Scientist: How does a nanobody hold a largely helical surface that mixes exposed aromatic rings with arginines and lysines? The target is an ArsR family transcriptional regulator from a Candidatus Aminicenantes bacterium.

Target sequence: MSFDDSIKELEKTYETGLYRADRIRKTLSENPRLRKTFAQLLILSCARFGEIHQKVFVSRKTCYSHLYQLMELGLAKQIAVMDLWNKKNLDKEQIIVLRKFKDWTSKMADKQVNYFAAQTHYFLLTELGKNPEIVDWVVKLEKEYKNS

Starting nanobody, our first template: QVQLQESGGGLVQAGGSLRLSCAASGRTDIVDIYGWFRQAPGKEREFVATIHWYLGSTYYTDSVKGRFTISRDNAKNTVYLQMNSLKPDDTAVYYCAALSDDDDEKTGRGGTVYWGQGTQVTVSS

Computed backbone of the complex, before any changes:
Amino acid sequence: MSFDDSIKELEKTYETGLYRADRIRKTLSENPRLRKTFAQLLILSCARFGEIHQKVFVSRKTCYSHLYQLMELGLAKQIAVMDLWNKKNLDKEQIIVLRKFKDWTSKMADKQVNYFAAQTHYFLLTELGKNPEIVDWVVKLEKEYKNS
Amino acid sequence: QVQLQESGGGLVQAGGSLRLSCAASGRTDIVDIYGWFRQAPGKEREFVATIHWYLGSTYYTDSVKGRFTISRDNAKNTVYLQMNSLKPDDTAVYYCAALSDDDDEKTGRGGTVYWGQGTQVTVSS
């Protein structure tokens, strides 16, 4: 499925999909630091903020801003662990998030903090963000950036 | 490191209000989530409320929903707990807490929690 086709499917209208495709191309081409955050999320697959931030070397504020921009573009989404509390039916991504959360909290020095830590969020790429056409285009752009 | 200083505790009649403050200092740039906990005599410390500093989301324990509000002032690096319609059961030492989402690079341990010294809230009947 092409990048443009993926956007058309997501938006349910041709004109809206073309506008989003243009915004994604423009935003990612103009922002190498944002592309790095995108790439780290692709590598990590499902990641808590701290796992992403430790790899991208921007301020915490900037890293959160990158994640919001990716979500606004439809490339990423977030799952708050607190929203999964007591949920009866969990999909595959939600199960992965809970497993990663339980692993993370088992490593914390202060284990009194379950509800506090559960306010943390996990970030994932959407189906659009994982689209091979977008990924290949970003990889190509990164090669051109390094060579310039 | 992160230092947390609570203030605003005291004695208040049932039905009254108090606002607790938690001023953060030091390496506050590493903190993602702030919260309030409380501990009554003879009981375990319990969760009261949290706020995500960057995402803005808030969560409350059931017994305080609708009565307590957590908020922040970015310019002052301060978190507040507005406590309305106070009940004798709210009597406790209230602790401010801060969580860094980063892993401890040296030990591989998950996030770090920093605690304040606590402020006493006493609600008389």

Colleague: It has to cover the rings while giving the charges polar partners. All structures and outcomes here are computed estimates, not measurements. Numbering runs sequentially along each chain, rather than by an antibody scheme.

Scientist: Explain what the replacement D102Y, in the binder's CDR3, does to binding.

Colleague: It is predicted to enhance binding, so this mutant becomes the template. The aspartate lay against target Q54 and formed a salt bridge with target R60. Tyrosine keeps the Q54 contact and adds packing and a hydrogen bond with target H53, while binder D101 switches its salt bridge from target R48 to R60. The gain may come from covering more surface with R60 still paired.

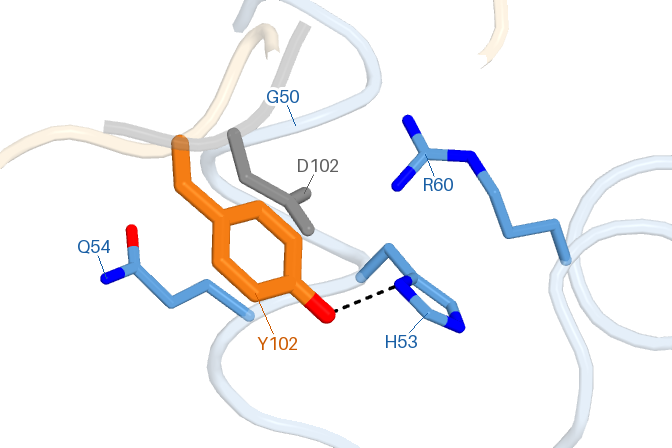
D102Y, with the old side chain gray, the new one orange, and target H53, Q54 and R60 blue. Here and below, any dashes link polar atoms that lie close in one sampled model; the text follows the consensus of the predictions, so the two can differ.

Scientist: Is the mutant with H52N, D101L, Y102D and G110A stronger, weaker or unchanged?

Colleague: A weaker binder, by prediction. In CDR2, N52 gives up histidine's hydrogen bond and packing with target Y64. In CDR3, L101 loses its polar links to target R48, G50 and R60, although D102 recovers the R60 salt bridge and A110 adds packing around target W104. Leucine in a polar spot is a plausible cost, but no replacement is isolated.

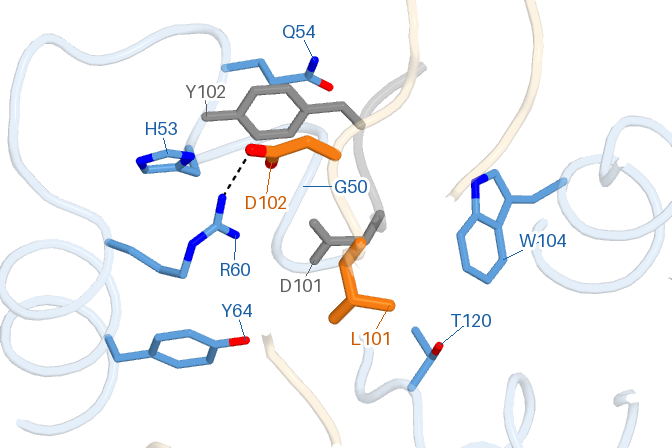
D101L and Y102D near target G50, H53, Q54, R60 and W104.

Scientist: What do I33E, I51H, T58Y and A97W do to the strength of the complex?

Colleague: They greatly weaken the modelled complex, leaving no reliable binding pose. Binder I33 in CDR1 and A97 in CDR3 both rested on target F116, while the other two positions only grazed target Q119. A charge and a bulky ring may both fit poorly against that phenylalanine.

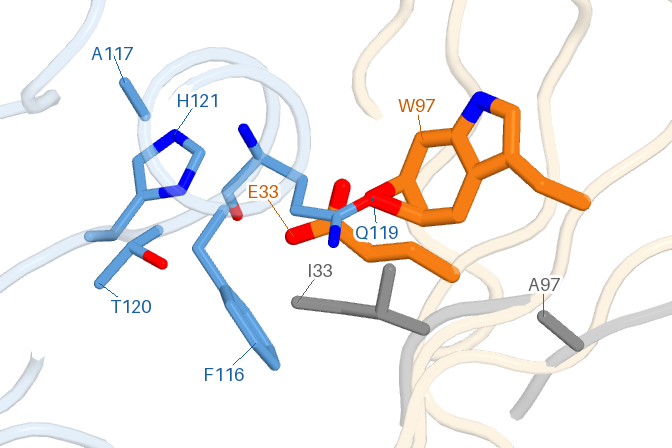
I33E and A97W near target F116 and Q119.

Scientist: Is the combination of D32Q, T50S, I51P and Y59W an upgrade?

Colleague: No, a large predicted downgrade. In CDR1, Q32 hydrogen-bonds to target R60 and Y64 but cannot keep aspartate's salt bridge to R60. In CDR2, S50 and W59 no longer pack against target Q119, and proline at 51 may distort the backbone. Any of these could contribute.

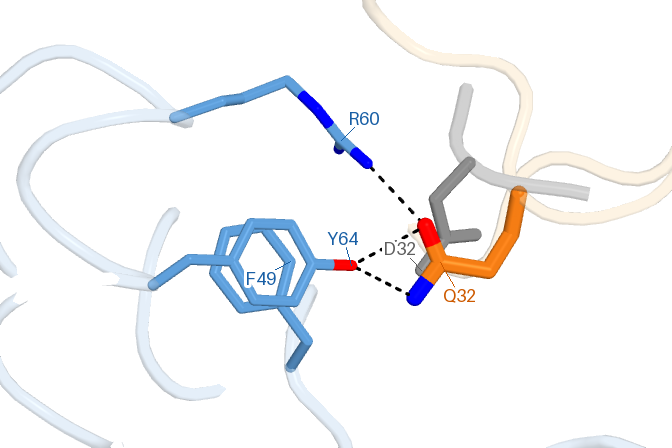
D32Q near target R60 and Y64.

Scientist: How do I30E, I33K, Y34W and V113I in the binder affect binding?

Colleague: They are expected to impair it severely. Binder K33 still reaches target F116 and Q119, I113 adds contacts, and positions 30 and 34 stay marginal. Lost contacts explain little here, though lysine may pay for burying its charge beside F116.

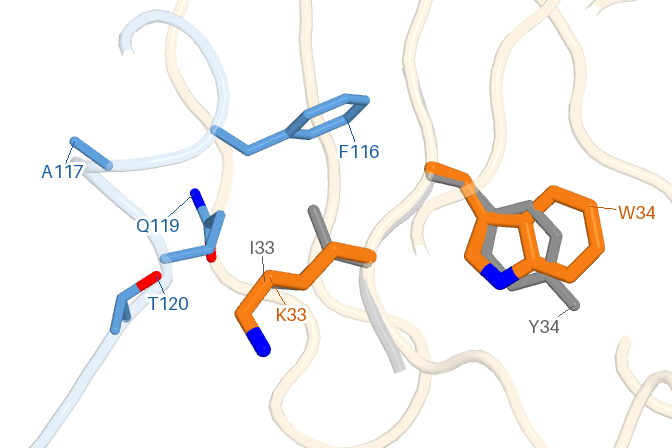
I33K and Y34W near target F116, Q119 and T120.

Scientist: Where does Y59V belong: stronger, weaker or no change?

Colleague: No real change is predicted, and the template stays. Tyrosine in this CDR2 position touched target M82 and Q119, whereas valine keeps only M82. The large ring seems dispensable.

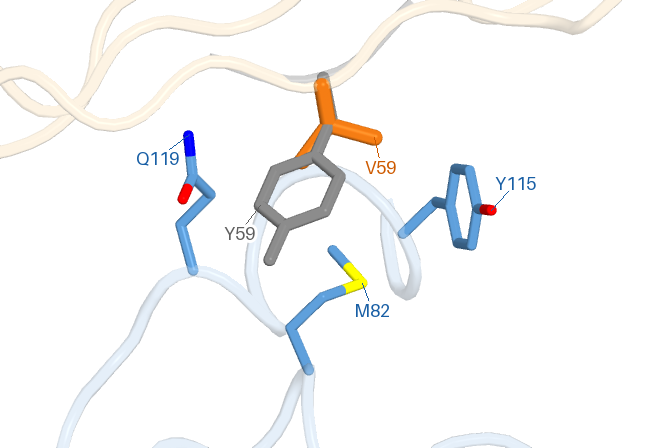
Y59V near target M82, Y115 and Q119.

Scientist: What does D29E do to the complex?

Colleague: It weakens it in the prediction. This CDR1 residue hydrogen-bonds to target R60 through its backbone both before and after. Elsewhere, binder Y54 loses packing on target K61 and binder Y102 on target H53, but why a longer acid should cause that is unclear.

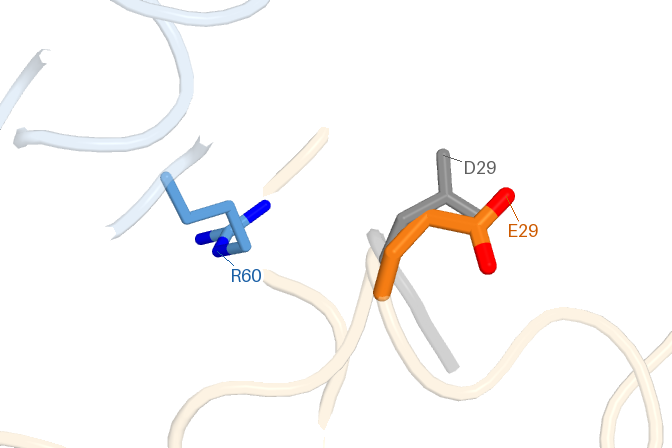
D29E near target R60.

Scientist: Do V31P, Y34D, H52I and Y54L make an upgrade?

Colleague: No, a steep computed downgrade. Binder I52 loses touch with target Y64. Binder Y54 spanned target R60, K61 and Y64, but leucine reaches only Y64. Rings probably suit this patch, since they can lie against both aromatic and long basic side chains. The proline and new charge in CDR1 could also hurt.

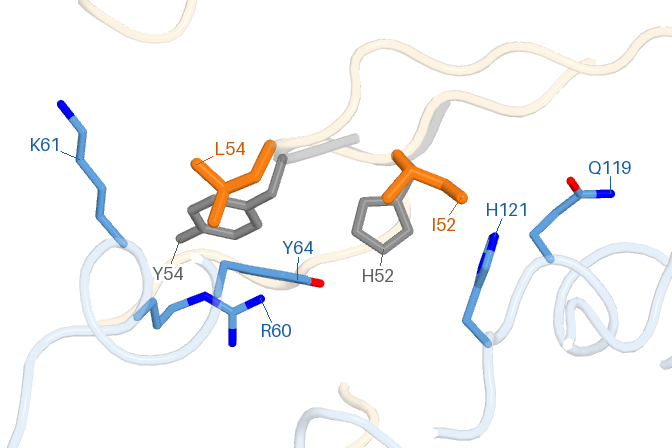
Y54L and H52I near target R60, K61, Y64 and H121.

Scientist: Explain the effect of Y34R, L55P, D101N and G110D.

Colleague: Predicted binding is impaired. Binder L55 in CDR2 nestled among target Y64, Y68 and H121, while proline retains only Y68. Binder N101 loses the salt bridge to target R60, D110 loses the backbone hydrogen bond to target K107, and R34 stays peripheral. The losses cannot be ranked from this mutant.

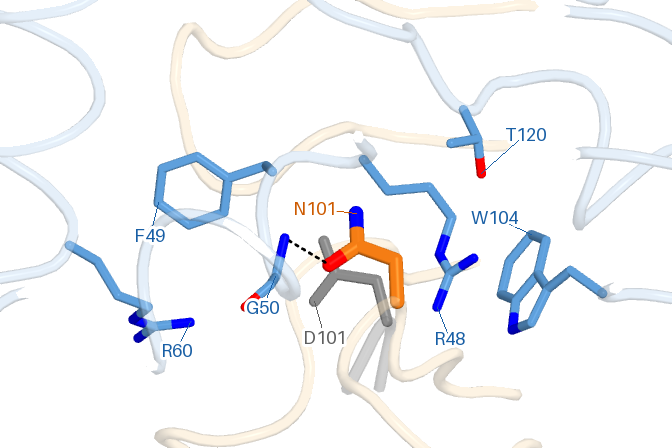
D101N near target R48, G50, R60 and W104.

Scientist: Which bin does G35M fall into?

Colleague: A much weaker binder, as modelled. Glycine at the end of CDR1 only brushed target F116. Methionine reaches target Y115, but binder I33, F37 and T50 all lose their packing on F116. The missing side chain probably leaves the room that ring needs.

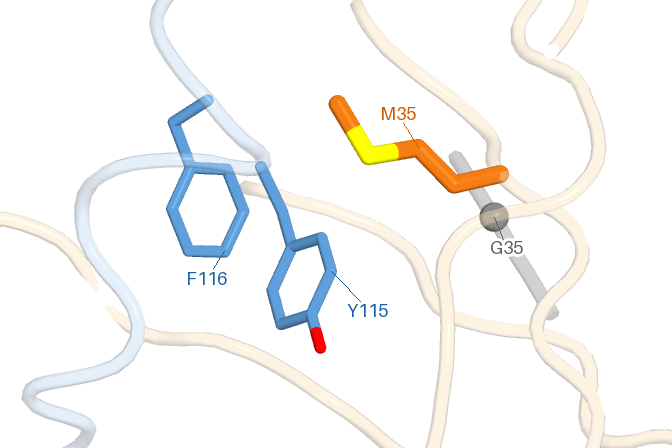
G35M near target Y115 and F116.

Scientist: What does D101N alone do to the complex?

Colleague: It is predicted to weaken it. Asparagine still hydrogen-bonds to target R48, but loses the salt bridge to target R60 and the contacts with target G50 and W104. The two side chains are similar in shape, which suggests that negative charge matters between these arginines.

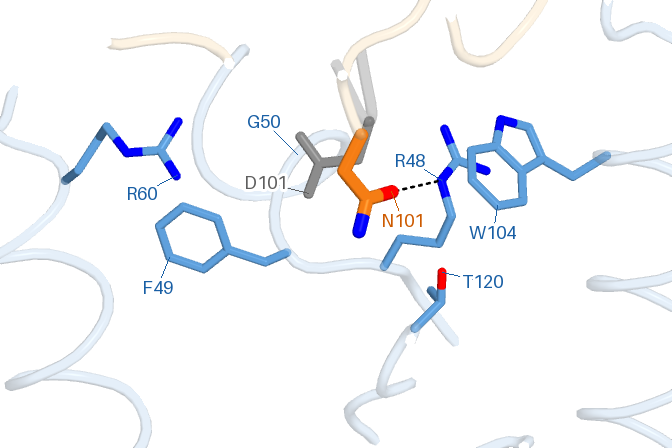
D101N near target R48, G50, R60 and W104.

Scientist: Is D32L an upgrade?

Colleague: No, a major downgrade by prediction. Leucine packs against target Y64 but forfeits the hydrogen bond to it and the salt bridge to target R60. Binder Y54 and Y102 gain hydrogen bonds to R60, yet neutral partners apparently make poor substitutes for this carboxylate.

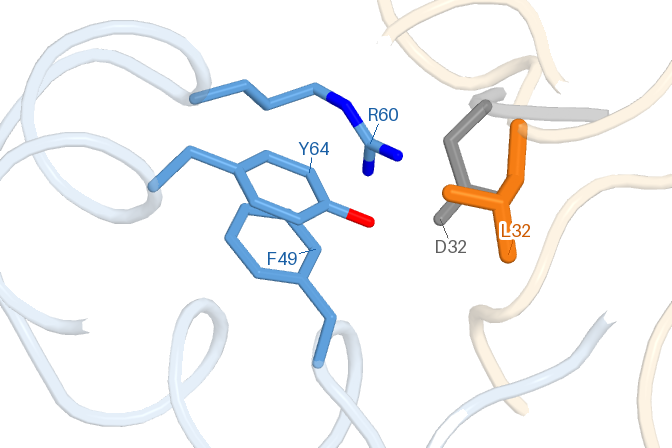
D32L near target F49, R60 and Y64.

Scientist: How does D29Q affect binding?

Colleague: It leaves predicted binding about the same, so it is not carried forward. The backbone hydrogen bond to target R60 persists. Position 29 seems not to need a charge, and since glutamine is about as long as glutamate, length alone cannot explain D29E.

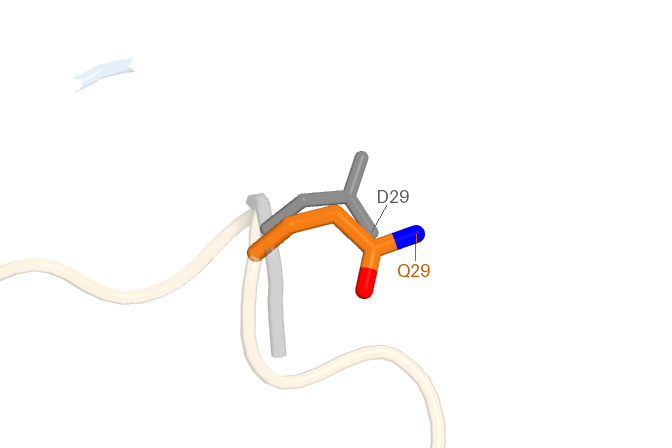
D29Q, with no target residue close enough to be drawn.

Scientist: Stronger, weaker or no change for G108D in CDR3?

Colleague: Essentially no computed change, and the template stands. Glycine hardly met target K107, while aspartate packs against it and forms a salt bridge. At the edge of an interface, such a pair may only repay the cost of shedding water.

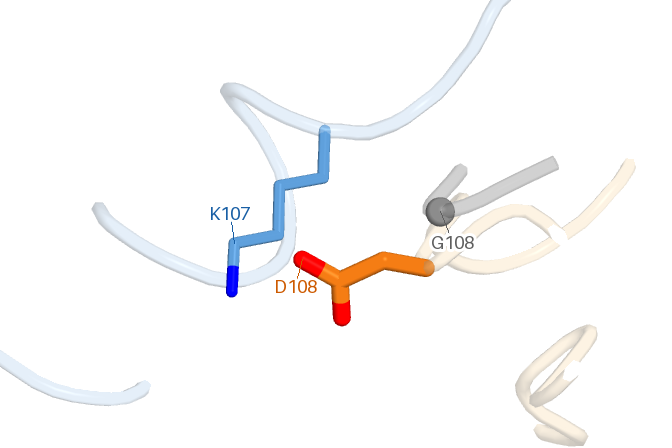
G108D near target K107.

Scientist: What does V31Q do to the complex?

Colleague: It weakens the modelled complex. Both side chains in this CDR1 position only skim target R60, so the effect is probably indirect. Binder Y54 loses its packing on R60, and binder D101 swaps its salt bridge from R60 to target R48.

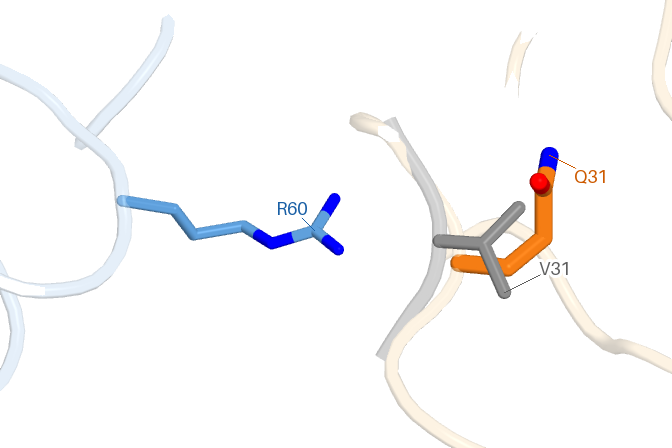
V31Q near target R60.

Scientist: Is the mutant with L55I, S57T, Y102D and D103N an upgrade?

Colleague: Yes, a predicted upgrade, and it becomes the template. Binder D103 formed a salt bridge with target R48 but sat close to the like charge of target E51. Neutral N103 hydrogen-bonds to target R48 and Q54 and packs against E51, plausibly relieving repulsion, while binder D101 takes over the R48 salt bridge. Binder D102 trades its target H53 contacts for a backbone hydrogen bond to R48. In CDR2, I55 keeps leucine's partners and T57 loses its hydrogen bonds to target Q119. No single replacement can take the credit.

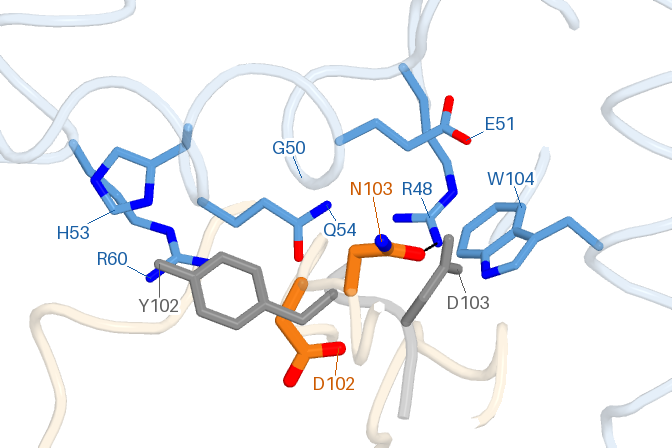
D103N and Y102D near target R48, E51, H53, Q54 and R60.

Scientist: Which design is best overall?

Colleague: That mutant, which is predicted to bind far better than the start, with a confidently modelled interface. With aspartate back at 102, it differs from the start by L55I, S57T and D103N.

Final nanobody: QVQLQESGGGLVQAGGSLRLSCAASGRTDIVDIYGWFRQAPGKEREFVATIHWYIGTTYYTDSVKGRFTISRDNAKNTVYLQMNSLKPDDTAVYYCAALSDDNDEKTGRGGTVYWGQGTQVTVSS

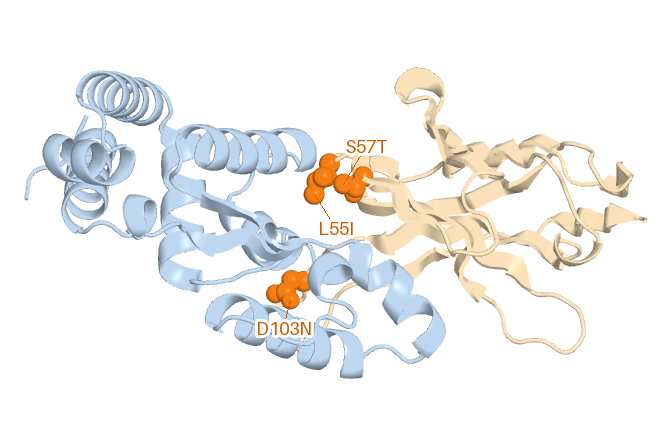
The final complex, with the target pale blue, the binder pale orange and side chains that differ from the start as orange spheres.

Scientist: So what does this target want from a binder?

Colleague: The predictions favor acids at binder positions 32 and 101, facing target R60 and R48, and glycine at 35, leaving space for target F116 among binder I33, F37, T50 and A97. With less certainty, because the replacements came in groups, they favor rings at binder 52 and 54 against target Y64, a branched hydrophobic residue at 55, and a neutral polar one at 103 beside target E51. Binder 59 tolerates a smaller side chain, and 102 can be tyrosine or aspartate depending on its neighbours. They argue against neutralizing either key acid, putting bulk or charge beside F116, or assuming that binder 29 and 31 are free to vary because their side chains make little contact.